# A nanobody against the helical face of a CoA-binding protein

The target was a CoA-binding protein, or possibly one domain of it, from an unclassified member of the Bacteroidota/Chlorobiota group: MNEVEIMRNTKSFAIIGASAKEDSYGFKLVKSLTDVGYKVFPINPKYPDIYGLTTYNSTEDLPELPENIVLAMSAVNNLKVLNSLQKFKSSNIWLPPECWNDELVNKAVEMNLNILKDLCPIGTYLKLNFELKKENN

The starting binder was a nanobody: EVQLVESGGGLVQAGGSLRLFCAASGFTISGDNLAWLRQAPGKRREWVALINPTLYTVYADSVKDRFTISRDNAKNTVSLQMNSLKPEDTAIYFCARPAPGEEVLWGQGTQVTVSS

The two are predicted to dock like this:
């Protein structure tokens, strides 16, 4: 599966581990994806809003099925919420660098989730943004 | 009016370092994705480092751990620190502001030559 093609055709992201702390990875995900036009659903029970967006306690509270879910916490904390993703088999599950381990990946595969291992949507959007024509010399 | 201007290129020995600078004028870079690309003799232009407004960075495998892209929104500049340079890093280096589906804003380029 080509992750750049996913970014080209997708519209929405839920961010598990979103944060209002402006120097955090969770905030950077929310801000970066919102600013370039994706619909973003931040998930973190600690915050009522992040970057002016309504923030949800869990995936159960989302107003619609997101096309993408980003697990932006530590591997240990991501593992604690993985069972709650049982019904999101049609969503792309992003496991960014430093946010996964073998146990998490193995369980996600056993659950038949569509995982994008070691990929971040911010970086993938940057690659989409720099999609070069082969003949641009 | 709107332009990017690179500087800092030159001749350097293998194993050495250079720092490239890109100054933007006619617009403010603070909300933009920015990049360094390079074009070696006889080769297609390739990206080497990408940065977004939140300082998230991506590097080509060939330069990972040797090159560092950074931005200074207050000075309206983007820079590329290049360490442990190799002869295969010899290229014209371009600063760019990408726009998917539209023409990329390019600088004029700055030559980097790495001798053995």
């Amino acid at each position: 599966m080509n992750e750049v093609e996913i970014m080209r055709n997708t519209k929405s992201f839920a961010i598990i581990g979103a944060s209002a702390k402006e120097d955090s990875y969770g905030f950077k995900l929310v801000k970066s994806l919102t600013d370039v036009g994706y619909k973003v659903f931040p998930i973190n029970p600690k915050y009522p809003d992040i970057y002016g967006l309504t923030t949800y306690n869990s995936t159960e509270d989302l107003p619609e099925l997101p096309e993408n879910i980003v697990l932006a916490m530590s591997a240990v904390n991501n593992l604690k919420v993985l069972n709650s993703l049982q019904k999101f088999k049609s969503s792309n599950i992003w496991l960014p660098p430093e946010c996964w381990n073998d146990e998490l990946v193995n369980k996600a595969v056993e659950m038949n989730l569509n995982i994008l291992k070691d990929l971040c949507p911010i970086g993938t959007y940057l690659k989409l943004n720099f999609e070069l024509k082969k003949e641009n010399n | 009016e709107v332009q990017l201007v690179e500087s800092g290129g030159g001749l350097v020995q293998a194993g050495g370092s250079l720092r490239l600078f890109c100054a933007a004028s006619g617009f403010t870079i603070s909300g933009d994705n920015l990049a360094w690309l390079r074009q070696a003799p006889g080769k297609r232009r390739e990206w080497v480092a990408l940065i977004n407004p939140t300082l998230y960075t991506v590097y080509a495998d060939s330069v990972k751990d040797r090159f560092t892209i950074s931005r200074d929104n207050a000075k309206n500049t983007v820079s590329l620190q290049m360490n442990s340079l190799k002869p295969e890093d010899t290229a014209i280096y371009f600063c760019a502001r990408p726009a998917p589906g539209e023409e990329v804003l390019w600088g004029q380029g700055t030559q980097v030559t790495v001798s053995s």

Residues are numbered sequentially along each chain, without an antibody numbering scheme. Every structure and binding outcome here came from computation, with no experiment behind it.

The site lay mainly on two helical stretches of the target. One presented Tyr25, Lys28, Lys31 and Ser32, and the other ran from Ile122 through Leu126, Asn129 and Phe130, with Cys120 in a loop just before it.

The binder's CDR2 bridged these stretches. Its Asn52 and Thr54 hydrogen-bonded to target Ser32, while its Tyr56 lay against target Tyr25, Cys120, Ile122 and Gly123. Binder Ala35, Leu37, Leu50 and Pro98 gathered around target Phe130, and binder Asn33 hydrogen-bonded to target Asn129.

## The surface facing target Phe130

The first mutant, A35W in CDR1, ranked lower than the starting design. The binder's small Ala35 had rested against target Phe130, whereas the tryptophan version yielded no reliable model of the complex. A large indole ring may have been hard to fit where a methyl group already reached the target.

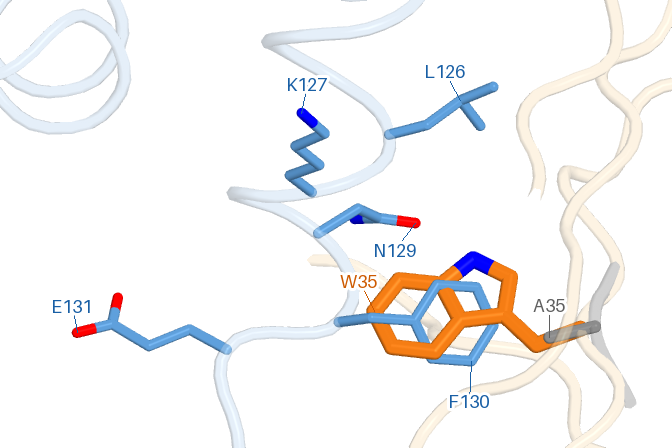
A35W is overlaid on the earlier pose near target Leu126, Asn129 and Phe130, with the old side chain gray, the new one orange and target residues blue. Each close-up shows one of several predicted models, with close polar atoms joined by dashes; the description keeps to bonds found in a majority of the models.

Predicted affinity rose with the CDR3 pair A99P and V104I. Neither binder Ala99 nor its proline replacement made lasting contact with the target. Val104 had made none either, but the longer Ile104 reached target Phe130, while binder Asn52 lost its contact with target Ile122. Added hydrophobic packing or a stiffer loop could explain the gain, and the two mutations could not be credited separately. Both were carried forward in the best design so far.

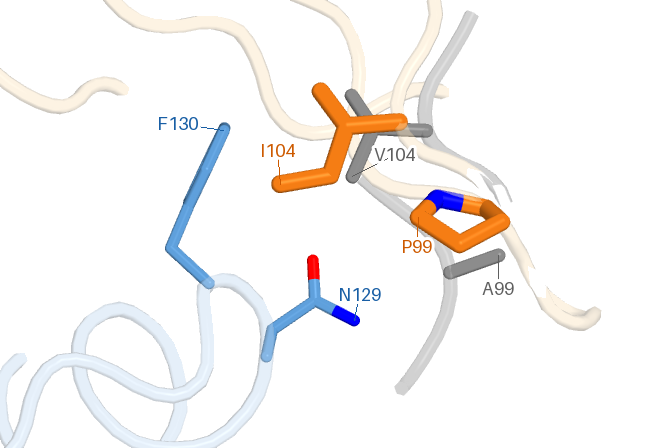
V104I and A99P are shown with target Asn129 and Phe130.

## CDR2 and the neighboring CDR1 strand

The mutant combining A35P and Y56F was expected to be a much weaker binder than the best design so far. It could not be placed on the target with confidence, leaving the fate of the old contacts at both positions unknown. Proline at binder position 35 removed a backbone NH and may have distorted the strand facing target Phe130. Phenylalanine at 56 kept the ring but lacked the hydroxyl. Either change, or both, could have been responsible.

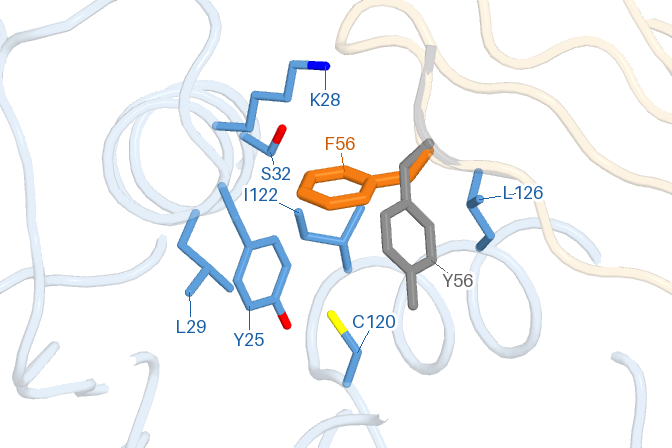
Y56F is overlaid on the earlier pose among target Tyr25, Cys120, Ile122 and Leu126.

Y56R on its own was predicted to diminish binding sharply. The binder's tyrosine had covered a largely nonpolar patch formed by target Tyr25, Cys120, Ile122 and Gly123, and no convincing pose emerged with arginine. A flexible, positively charged side chain was probably a poor substitute for a flat ring there, especially with target Lys28 nearby.

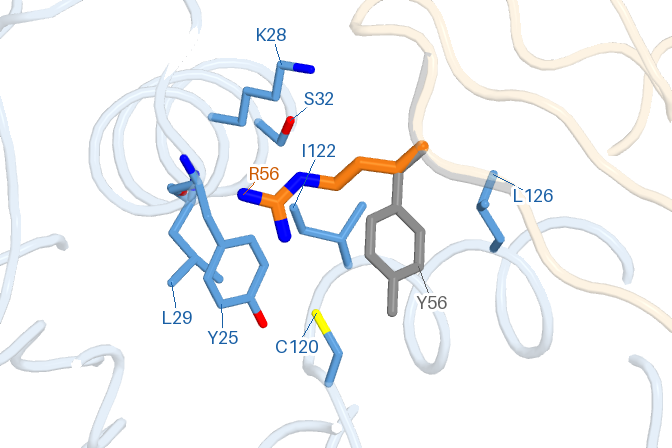
Y56R is superimposed on the earlier pose beside target Tyr25, Lys28, Cys120 and Ile122.

With N52Q, predicted affinity fell steeply. Binder Asn52 had hydrogen-bonded to target Ser32 while resting against target Leu126, and the mutant had no dependable bound arrangement. Glutamine offered the same amide one carbon farther out, which suggested that the reach of this side chain mattered.

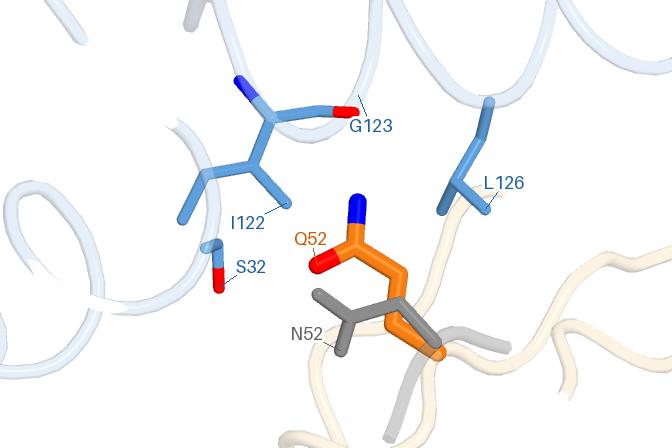
N52Q is laid onto the earlier pose near target Ser32, Ile122 and Leu126.

A35W, now made on the design carrying Pro99 and Ile104, ranked lower than the best design so far. This time there was a pose to inspect. Where alanine had touched only target Phe130, tryptophan also met target Asn129 and Lys133. Binder Val58 gained contact with target Leu126 and Lys127, but binder Pro98 lost contact with target Asn129. The bulky ring seemed to have shifted the fit, and touching more of the target did not improve it.

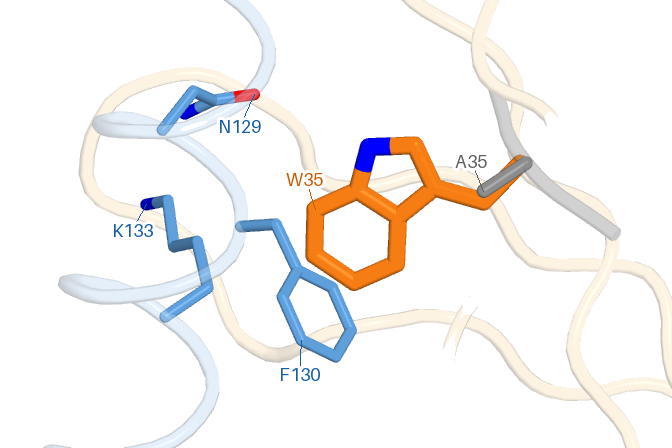
A35W is shown against target Asn129, Phe130 and Lys133.

## The region around target Asn129

The CDR1 mutation N33D was predicted to boost binding greatly. Like the asparagine before it, binder Asp33 lay against target Leu126 and hydrogen-bonded to target Asn129, and it now touched target Phe130 as well. Aspartate has nearly the same shape as asparagine but carries a negative charge. It may have been a better hydrogen-bond acceptor, or suited a lysine-rich helix, although no salt bridge appeared. The small change in contacts did not fully explain so large a gain. This mutant became the best design so far.

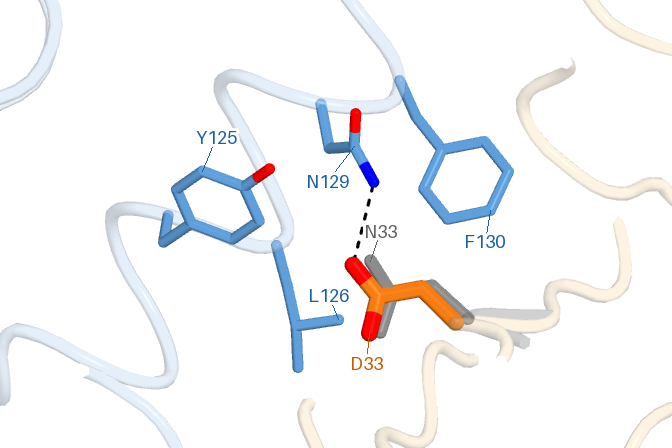
N33D is shown with target Tyr125, Leu126, Asn129 and Phe130.

Y56G together with I104V ranked far lower, and the position of this mutant on the target was uncertain. Glycine removed the whole binder side chain that had covered target Tyr25, Cys120, Ile122 and Gly123. Valine shortened binder Ile104, which by then reached both Phe130 and Lys133 of the target. Lost packing was a plausible cause, though it could not be divided between the two positions.

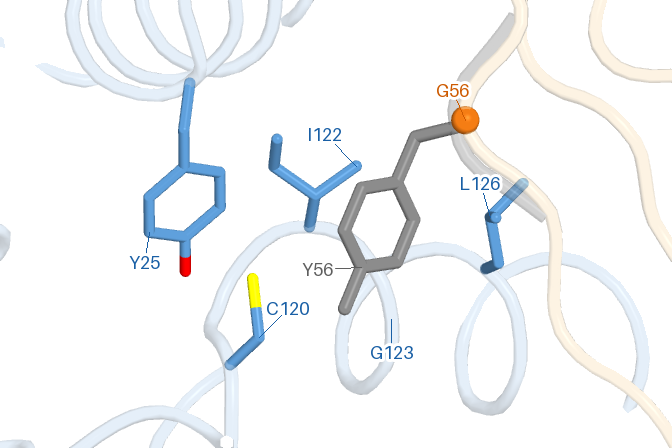
Y56G is overlaid on the earlier pose near target Tyr25, Cys120, Ile122 and Gly123.

The CDR3 mutant P98N was expected to be a stronger binder. Proline at this binder position had simply rested against target Asn129 and Phe130. Asparagine kept those contacts and added hydrogen bonds to Asn129, involving the side chains and backbones of both residues. Elsewhere, binder Tyr56 lost contact with target Tyr25. Proline cannot donate a hydrogen bond, so the gain probably came from giving Asn129 a polar partner. Asn98 joined the best design so far.

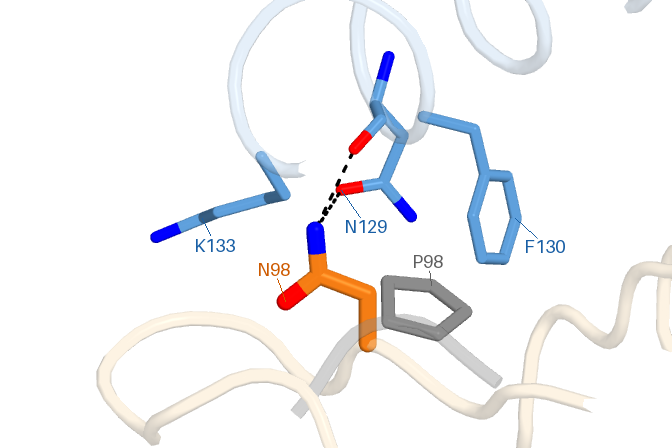
P98N is shown beside target Asn129, Phe130 and Lys133.

Predicted affinity fell with D33F. Binder Asp33 had hydrogen-bonded to target Asn129 and touched target Leu126 and Phe130, but phenylalanine gave up those interactions and leaned on target Val36 and Tyr125. Its new hydrophobic contacts apparently did not make up for a short polar group aimed at Asn129.

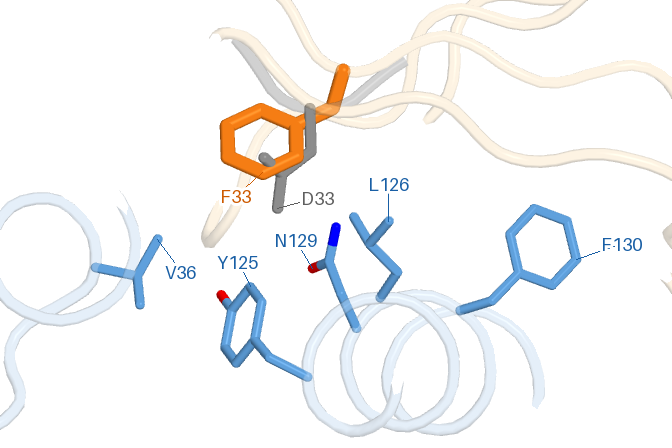
D33F is shown among target Val36, Tyr125, Leu126, Asn129 and Phe130.

N98S left predicted affinity about the same. Binder Ser98 still hydrogen-bonded to target Asn129 and touched target Phe130, but lacked the backbone-mediated bonds and the packing against Asn129 seen with asparagine. A small polar side chain able to bond to Asn129 therefore seemed sufficient, without the fuller network. The best design so far retained Asn98.

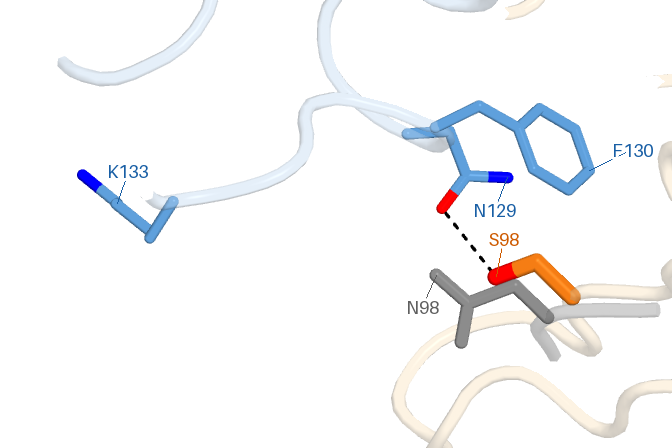
N98S is shown with target Asn129, Phe130 and Lys133.

## The CDR2 and CDR1 contacts across the two helices

The CDR2 mutation T54V was predicted to diminish binding. Valine resembles threonine in shape, and binder Val54 kept both the backbone hydrogen bond to target Lys28 and the packing against target Lys28 and Lys31. Lacking a hydroxyl, it lost the hydrogen bond to target Ser32. Binder Asn98 also lost part of its bonding to target Asn129. The hydroxyl may thus have helped to set the position of the whole binder.

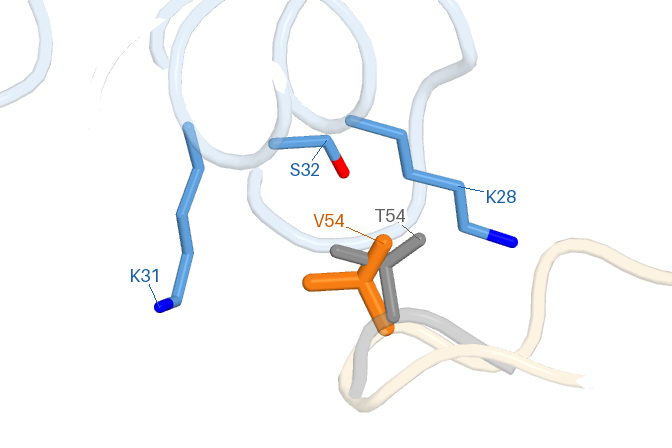
T54V is shown next to target Lys28, Lys31 and Ser32.

The double mutant Y56E and R97H ranked far lower than the best design so far, and it gave no trustworthy pose. Glutamate put a charge where binder Tyr56 had covered target Cys120, Ile122 and Gly123. Binder Arg97 had only grazed target Phe130, but might have supported the shape of CDR3. The result agreed with the other losses of Tyr56, although the histidine could also have contributed.

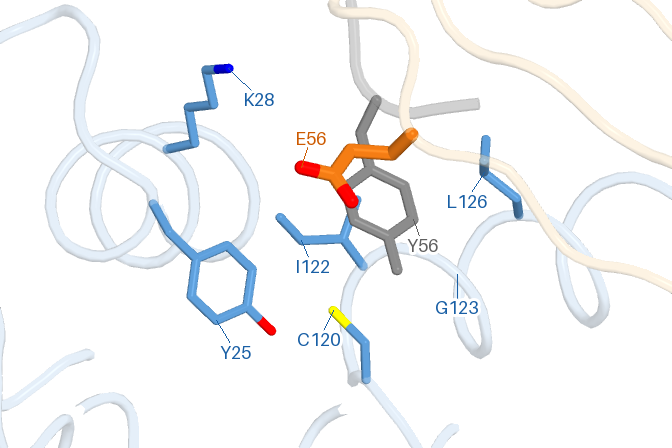
Y56E is shown near target Tyr25, Lys28, Cys120, Ile122 and Gly123.

The CDR1 mutant L34M was expected to be a weaker binder. Leucine and methionine at this binder position both only brushed target Phe130, so the effect was probably indirect. Binder Asn98, Pro99 and Glu102 gained hydrogen bonds to target Lys133, the latter two through their backbones. Meanwhile, binder Asp33 lost its bond to target Asn129, and Asn98 lost part of its own bonding there. Altered packing inside the nanobody may have moved the loops, and the new bonds to Lys133 evidently did not compensate.

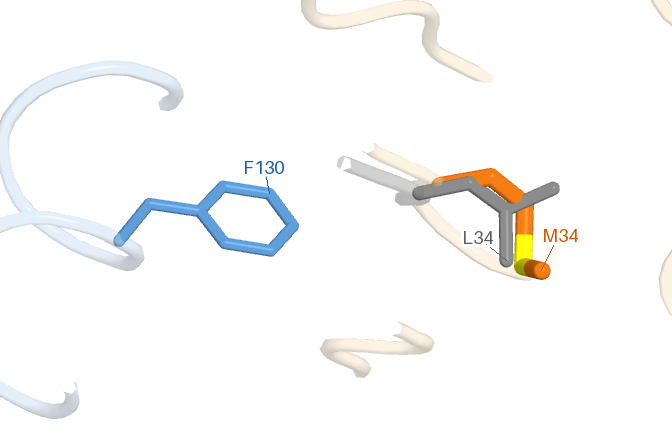
L34M is shown with target Phe130.

Predicted affinity fell a long way when D33R was combined with A35L, and no bound pose could be assigned with confidence. Arginine reversed the charge and extended the binder side chain that had bonded to target Asn129. Leucine added bulk where binder Ala35 had met target Phe130. Both changes ran against the trends at these positions, but their separate effects were unknown.

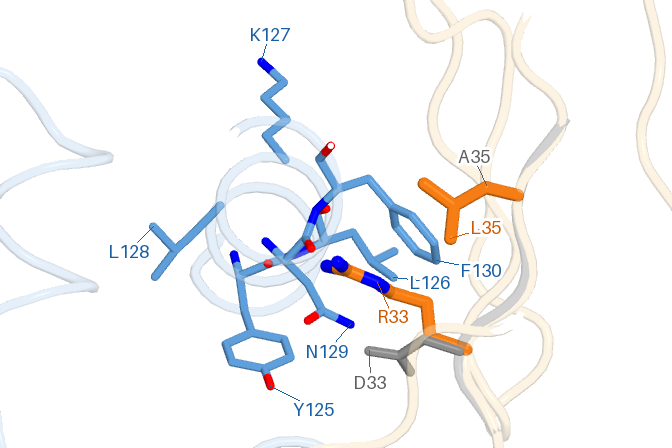
D33R and A35L are overlaid on the earlier pose beside target Leu126, Asn129 and Phe130.

The N52D mutant ranked lower than the best design so far. Binder Asp52 kept the hydrogen bond to target Ser32 and the contact with target Leu126, and binder Tyr56 regained contact with target Tyr25, so the contacts did not explain the decline. One possibility was the cost of partly burying a charge beside a leucine. The same substitution that had helped at position 33 did not suit this setting.

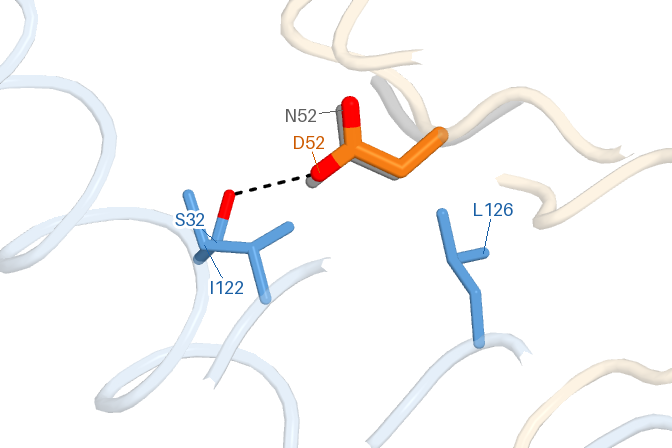
N52D is shown with target Ser32, Ile122 and Leu126.

## The interface as a whole

The best design overall carried N33D, P98N, A99P and V104I. It ranked far higher than the starting nanobody, and its interface was predicted with confidence.

Its sequence was: EVQLVESGGGLVQAGGSLRLFCAASGFTISGDDLAWLRQAPGKRREWVALINPTLYTVYADSVKDRFTISRDNAKNTVSLQMNSLKPEDTAIYFCARNPPGEEILWGQGTQVTVSS

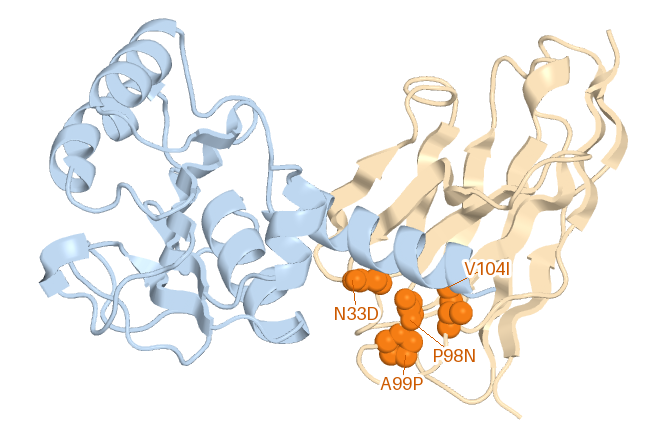
The final complex is shown with the target pale blue, the binder pale orange and the side chains that differ from the start as orange spheres.

The predictions favored short polar side chains around target Asn129, with aspartate at binder position 33 and asparagine or serine at 98. Target Phe130 was best served by compact nonpolar neighbors: Ala35, Leu50 and Ile104, the last introduced together with Pro99. Binder Trp47, Leu50 and Val58 supplied further packing along target Leu126 and Lys127, though these positions were never varied.

In CDR2, the predictions favored the neutral amide of Asn52 and the hydroxyl of Thr54 as partners for target Ser32, and Tyr56 over target Cys120, Ile122 and Gly123. Every mutant lacking that tyrosine ranked far lower, although only arginine was tested alone. The changes to avoid, by these predictions, were bulk at binder positions 33 and 35, extra length or negative charge at 52, loss of the hydroxyl at 54, replacement of Tyr56, and substitutions such as methionine at 34 that loosened the hydrogen bonds to target Asn129.